# Side-chain swaps in a nanobody against shikimate kinase

The target is bacterial shikimate kinase: MRIYLIGFMCSGKSTVGSLLSRSLNIPFYDVDEEVQKREGLSIPQIFEKKGEAYFRKLEFEVLKDLSEKENVVISTGGGLGANEEALNFMKSRGTTVFIDIPFEVFLERCKDSKERPLLKRPLDEIKNLFEERRKIYSKADIKVKGEKPPEEVVKEILLSLEGNALGG

The starting nanobody, numbered sequentially along its chain, is: EVQLLESGGGEVQPGGSLRLSCAASGFTLSNYSMSWYRQAPGKQREWVSHISYDGGTRYAESVKGRFTISRDNAKNTLYLQMSSLRAEDTAVYYCARGGGYSLLTISVWGQGTLVTVKP

The predicted pose of the binder on its target:
Amino acid sequence: MRIYLIGFMCSGKSTVGSLLSRSLNIPFYDVDEEVQKREGLSIPQIFEKKGEAYFRKLEFEVLKDLSEKENVVISTGGGLGANEEALNFMKSRGTTVFIDIPFEVFLERCKDSKERPLLKRPLDEIKNLFEERRKIYSKADIKVKGEKPPEEVVKEILLSLEGNALGG
Amino acid sequence: EVQLLESGGGEVQPGGSLRLSCAASGFTLSNYSMSWYRQAPGKQREWVSHISYDGGTRYAESVKGRFTISRDNAKNTLYLQMSSLRAEDTAVYYCARGGGYSLLTISVWGQGTLVTVKP
Repeated sequence: MRIYLIGFMCSGKSTVGSLLSRSLNIPFYDVDEEVQKREGLSIPQIFEKKGEAYFRKLEFEVLKDLSEKENVVISTGGGLGANEEALNFMKSRGTTVFIDIPFEVFLERCKDSKERPLLKRPLDEIKNLFEERRKIYSKADIKVKGEKPPEEVVKEILLSLEGNALGG
Repeated sequence: EVQLLESGGGEVQPGGSLRLSCAASGFTLSNYSMSWYRQAPGKQREWVSHISYDGGTRYAESVKGRFTISRDNAKNTLYLQMSSLRAEDTAVYYCARGGGYSLLTISVWGQGTLVTVKP
């Protein structure tokens, strides 16, 4: 059982992923954290020292490596889940879950993070990125409402997984 | 040293066209997402257009259909082709290198080039 959590930053992927991992008794990995462990650098440092293209290639390689595990919950960064090649790969290897949130909830959750400089950019730029990425995320196998409390989001995911198993 | 240098600004009549250039030095432009911004006198800087490292393009609604972002990797240069120019397009135009997750961090700014649309 491979479960992939996709969605925009601040959608709650890491919190939901950890809870889902405990409910299913399978390990949880975050692709961005694994990239940083592999490089010994923060993601901003990787971008500065090696470039964005290098990071995106490494990000996908880490996703592929983690996908060799038979039972796993994997959360992805906002860019990887909006890459159609990566999304198609994940859909071929397991179940993709889009944790969807309204734009206003995204803004509220991200404004409290001093490590998230996105909100220092023009609002129309952020909204354009959000809307374009949502189109790709919506191609996931399952969509859940991420504005709910994390425990309720996990319950919705589990119910959807049972429905798919009955269908298949 | 990492630098961006805009050029191609000037005066143009309404409905006219200009092509802005942004020469990059000290880094390989194709390894990063790149953006154009503009700032009119007395206004906040606003986003105009973006090209991702893999070639995907995005535009602000106010310029969609009139402006085209592109790059020439061999010349290490970013372009903004502007057509059907209007008075509200008068601004200093800046190119920027996107750091972090594409649009999450701007790590390098150019000095800007002035575009004036006058009757």

All structures and binding changes here come from a model's assessment of each variant, not from measurements.

Step 1. Swapping Y to R at position 32 and S to D at position 107 of the binder is predicted to be deleterious. In CDR1, Y32 hydrogen-bonds to the backbone of target F47 and rests against target G51, whereas arginine merely leans on F47. In CDR3, D107 brings a negative charge near target E48. Either the lost bond or the repulsion could be responsible, and the starting design remains the parent.

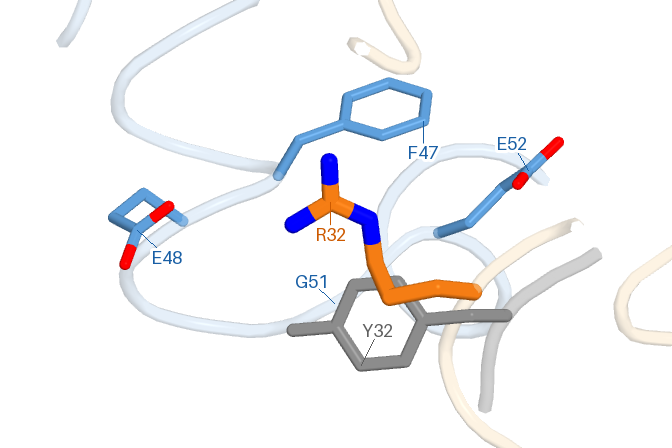
Y to R at position 32, with the old side chain gray, the new one orange, and target F47, E48, G51 and E52 blue. Dashes in these pictures mark polar contacts in a single prediction; the description keeps to bonds found in a majority of the models.

Step 2. Two CDR1 swaps, N to L at position 31 and Y to T at position 32, are predicted to be severely damaging. In the parent, the backbone of N31 pairs with that of target E52 and A53, while Y32 bonds to target F47. The variant cannot be placed reliably, so its contacts offer no explanation. Neither swap is kept.

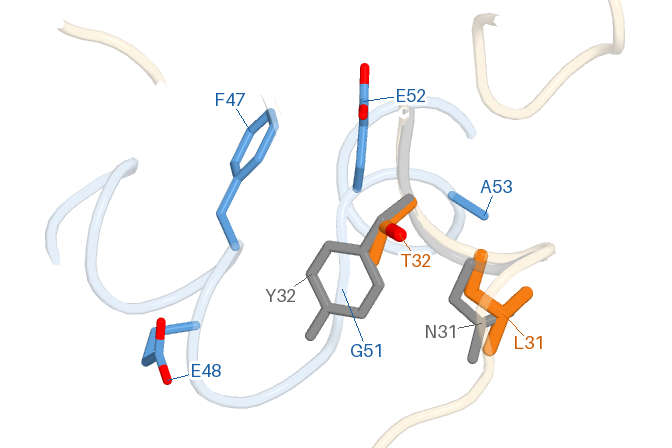
N to L at position 31 and Y to T at position 32, laid onto the parent's pose beside target F47, G51, E52 and A53.

Step 3. With S to P at position 102 and L to I at position 104, the nanobody is predicted to bind more tightly. Proline keeps serine's backbone hydrogen bond to target R121 and adds contact with target F47. Where leucine only grazed the surface, isoleucine settles against target M9 and P117, and binder Y101 now meets target P44. Better nonpolar contact and a stiffer CDR3 may both contribute. This variant becomes the parent.

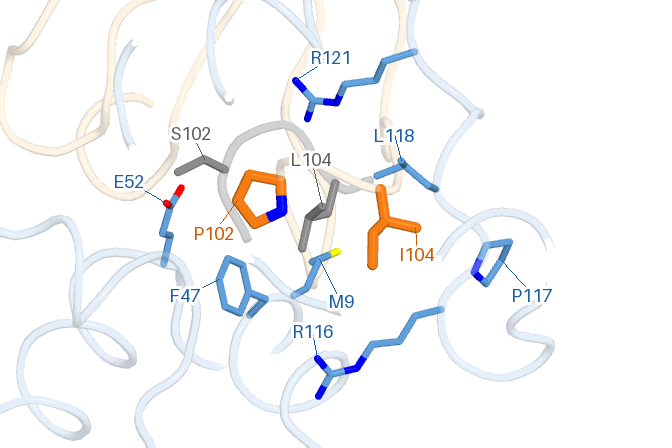
S to P at position 102 and L to I at position 104, with target M9, F47, P117 and R121.

Step 4. Changing S to R at position 35 and G to A at position 100 is predicted to be neutral. Both original residues make little contact. R35 forms a salt bridge with target E125, and A100 fits against target I43, P44 and F47, but binder T105 loses its backbone bond to target R121. The gains and the loss may cancel, and the parent stays.

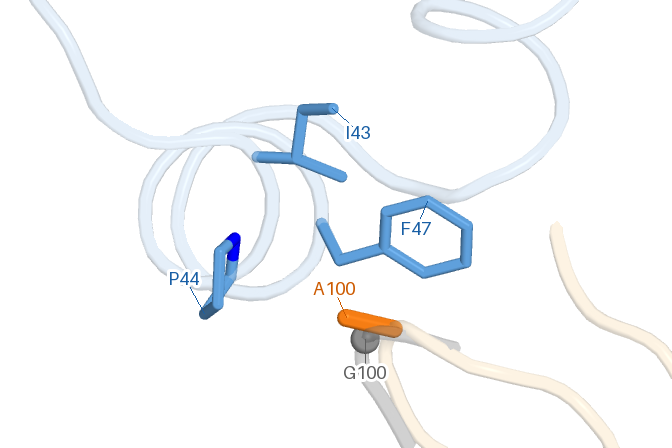
G to A at position 100, beside target I43, P44 and F47.

Step 5. The swaps P to W at position 102 and I to F at position 104 are predicted to be tolerated, with no clear gain. The binder shifts, leaving W102 against target M9, while F104 meets target P44 and bonds through its backbone to target R121. Binder positions 102 and 105 both lose their bonds to that arginine. CDR3 seems to accommodate the rings by trading contacts, and the swaps are not retained.

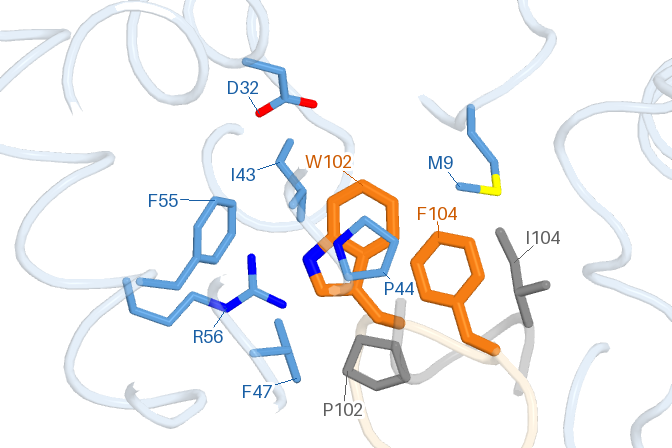
P to W at position 102 and I to F at position 104, with target M9, P44, F47 and R56.

Step 6. A variant with N to M at position 31 and R to M at position 58 is predicted to bind far more weakly. M31 preserves the backbone pairing with target E52 and A53. In CDR2, M58 still lies along target L129 and E132 but lacks arginine's hydrogen bond to target N128, and the pose moves. That bond is a plausible cause, although the two swaps cannot be separated here. The parent is unchanged.

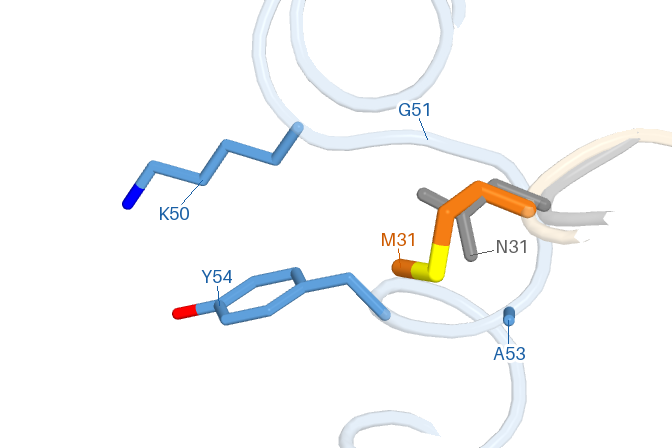
N to M at position 31, near target K50, G51, A53 and Y54.

Step 7. On its own, R to H at position 58 is predicted to be strongly deleterious. No dependable pose emerges, but this single swap shows that the position matters. Histidine is shorter than arginine and mostly uncharged, so it may be unable to bond to target N128 while also covering L129 and E132. The parent keeps R58.

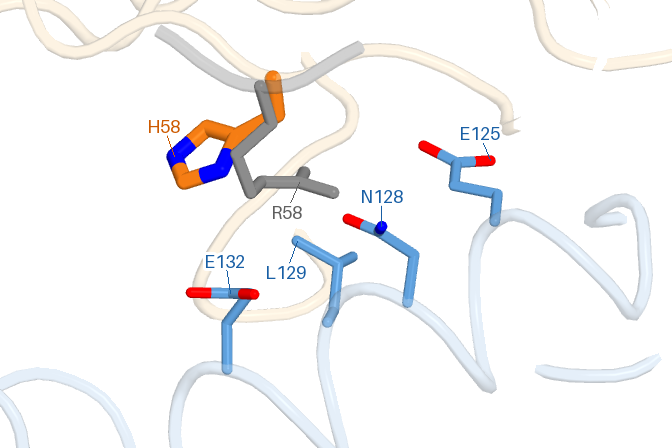
R to H at position 58, with target E125, N128, L129 and E132.

Step 8. A single swap, G to D at position 98, is predicted to be highly advantageous. Glycine hardly reaches target R121, whereas aspartate forms a salt bridge with it, apparently outweighing the nearby negative charge of target E125. Other CDR3 contacts adjust: G100 gains a backbone bond to target R133, Y101 moves from target P44 to R56, and I104 meets target F47, while T105 loses its bond to R121. The benefit probably combines charge pairing with a better-seated loop. D98 is carried forward.

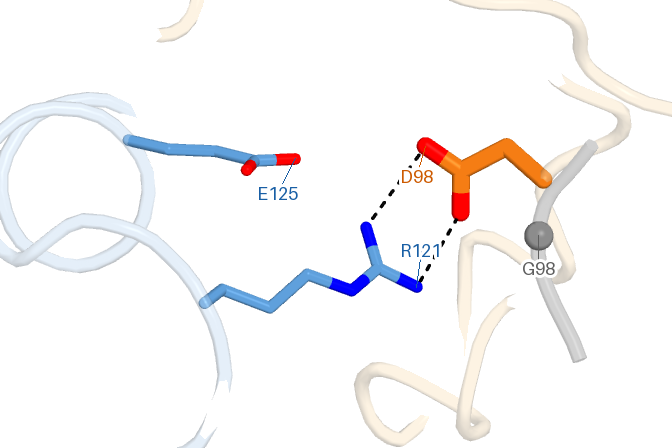
G to D at position 98, beside target R121 and E125.

Step 9. Binding is predicted to weaken with S to N at position 33. Serine holds target E52 through both its backbone and its side chain, while asparagine keeps a side-chain bond but loses the backbone one. Next door, binder Y32 switches its bond from the backbone of target F47 to that of E48. The larger residue seems to nudge CDR1 out of place, and S33 stays.

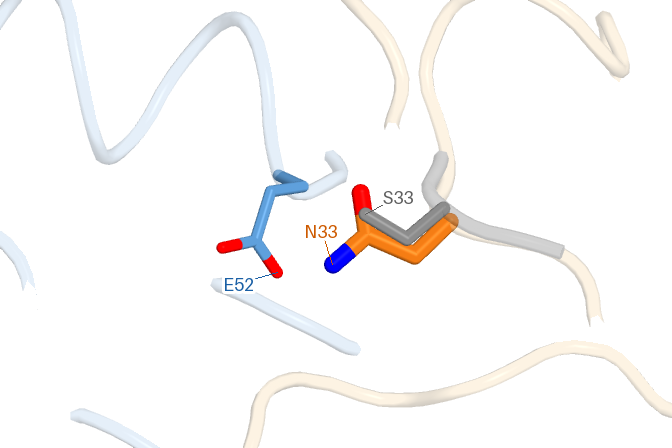
S to N at position 33, next to target E52.

Step 10. Together, Y to T at position 32 and Y to D at position 53 are predicted to be very damaging. Threonine gives up the contacts with target F47 and G51 and finds no lasting replacement. D53 bonds to the backbone of target E52 and A53, where tyrosine had covered those residues and R56. The pose shifts, and binder N31 loses its own bonds to that backbone. New polar contacts appear to be poor compensation for the missing rings, and both swaps are dropped.

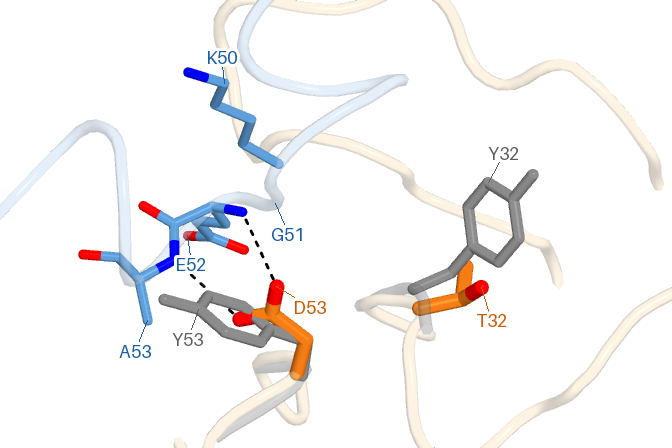
Y to T at position 32 and Y to D at position 53, with the parent laid onto the new pose near target K50, G51, E52 and A53.

Step 11. Combining R to K at position 58 with G to Y at position 99 is predicted to weaken binding greatly. Lysine forms a salt bridge with target E132 but gives up target N128 and L129. Y99 rests on target F47, which glycine only brushed. Meanwhile, framework residues Y37 and W47 lose touch with target P122 and N128, respectively. Positive charge alone may not suffice at position 58, though the bulk at 99 could also be at fault. The parent stands.

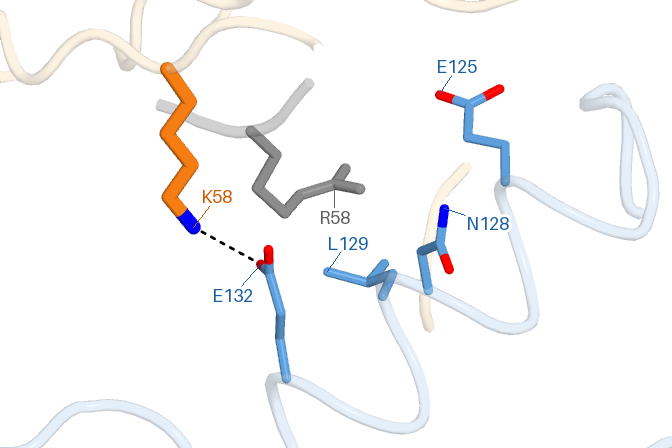
R to K at position 58, with target E125, N128, L129 and E132.

Step 12. The pair G to S at position 99 and T to E at position 105 is predicted to be beneficial. Both positions previously made only glancing contact. Now S99 sits against target F47, and E105 lies along target K120 and forms a salt bridge with it. Binder P102 also gains contact and a backbone bond with target R121. Charge pairing is an appealing explanation, but neither swap is tested alone. Both pass into the new parent.

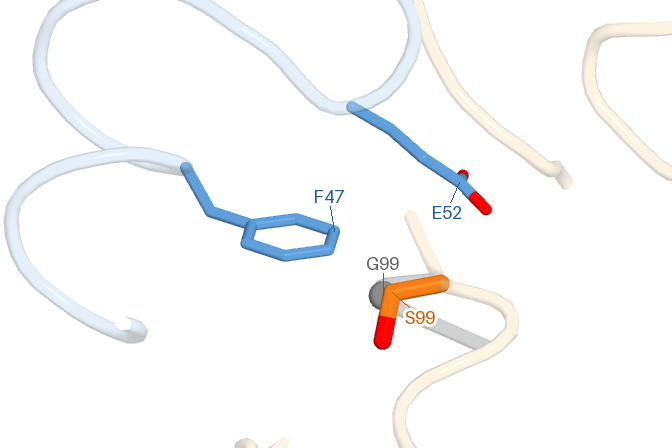
G to S at position 99, beside target F47 and E52.

Step 13. Swapping L to G at position 103 and I to L at position 104 is predicted to be neutral. Glycine largely surrenders leucine's contacts with target M9, E115 and L118. L104 behaves like isoleucine, touching target P44 and F47 and bonding through its backbone to target R121. This suggests that the side chain at 103 contributes less than its contacts imply. The parent is retained.

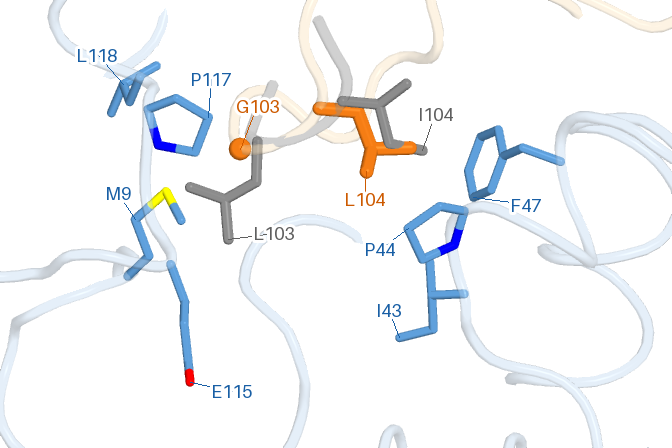
L to G at position 103 and I to L at position 104, with target M9, P44, F47, E115 and L118.

Step 14. With R to K at position 58 and S to K at position 99, the design is predicted to bind much more weakly. In the parent, R58 bonds to target N128 and S99 touches target F47, but the variant's placement is too uncertain to compare. The result echoes step 11, again with a larger residue at 99 clouding the role of K58. Neither swap goes forward.

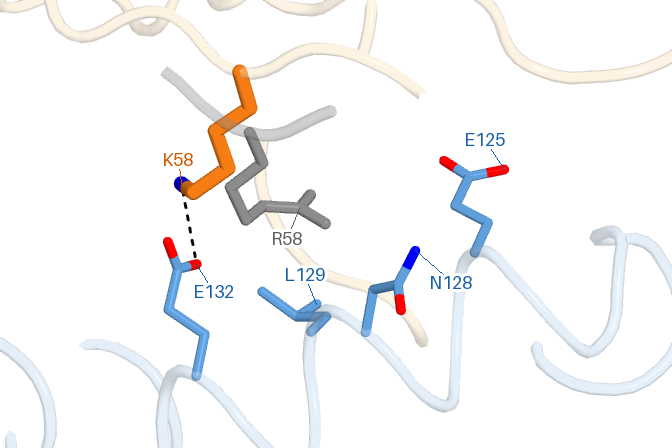
R to K at position 58, shown among target E125, N128, L129 and E132.

Step 15. The swaps S to Y at position 33 and P to F at position 102 are predicted to be highly deleterious. Tyrosine touches target E52 but makes none of serine's hydrogen bonds. F102 stays among target L118, R121 and L129 and reaches R133, yet loses proline's contact with M9 and its backbone bond to R121. Steps 5 and 9 make position 33 the likelier culprit, without proving it. The parent again stays.

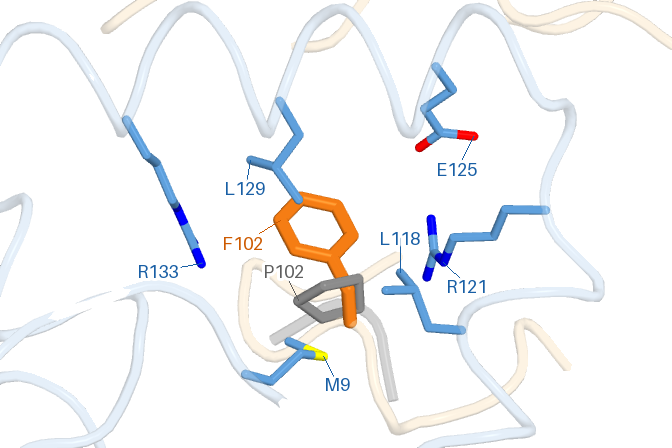
P to F at position 102, with target M9, L118, R121, L129 and R133.

Step 16. Changing R to M at position 58 and D to Q at position 98 is predicted to be severely damaging. Methionine covers the same stretch of target helix as arginine but makes no hydrogen bond to N128. Uncharged glutamine loses the salt bridge to target R121, and binder G100, Y101 and P102 lose bonds to target R56, D32 and R121, respectively. Filling the space is apparently no substitute for these polar interactions, and the swaps are discarded.

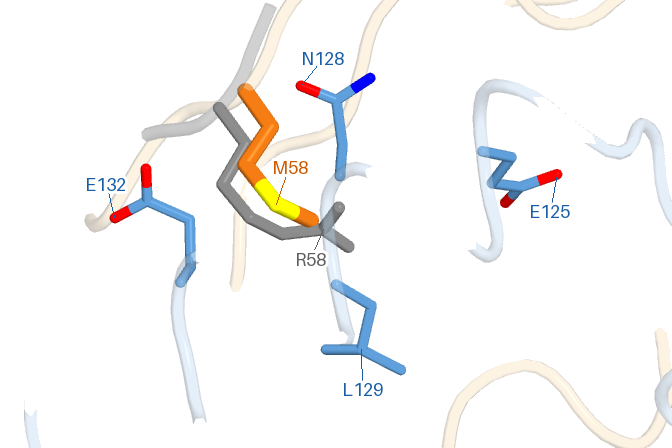
R to M at position 58, with target E125, N128, L129 and E132.

The best design is the parent formed in step 12, which carries D98, S99, P102, I104 and E105 and is predicted to bind far more tightly than the starting nanobody.

Its sequence is: EVQLLESGGGEVQPGGSLRLSCAASGFTLSNYSMSWYRQAPGKQREWVSHISYDGGTRYAESVKGRFTISRDNAKNTLYLQMSSLRAEDTAVYYCARDSGYPLIEISVWGQGTLVTVKP

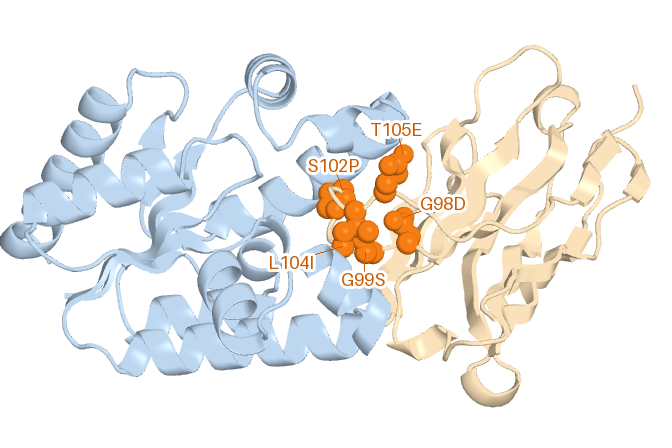
The whole final complex, with the target pale blue, the binder pale orange, and side chains that differ from the start as orange spheres.

Against this target, the predictions favor a CDR3 that offers acidic side chains to a basic loop. Binder D98 pairs with target R121, the only gain traced to a single swap, and binder E105 pairs with target K120. Between them, the favored loop has small residues at 99 and 100, then Y101, P102 and I104 against a largely nonpolar target surface that includes M9, P44, F47 and L118. Backbone bonds from binder positions 102 and 104 further hold target R121. Positions 103 and 104 appear fairly forgiving.

Outside CDR3, the predictions favor keeping what is there. Arginine at 58 both bonds to target N128 and lies along its helix, and every variant replacing it is predicted to bind far more weakly. Around target F47 to R56, the preferred binder has a small hydrogen-bonding serine at 33, backbone pairing at 31, and tyrosines at 32 and 53, although the evidence for the tyrosines comes from paired swaps. Binder Y37, W47 and R97 also contact the target but are untested.

The predictions argue against enlarging position 33, removing those tyrosines or neutralizing D98. Less certainly, they disfavor a large residue at 99 or an acid near target E48. An added salt bridge is no guarantee of tighter predicted binding, so each new contact should be weighed against those it displaces.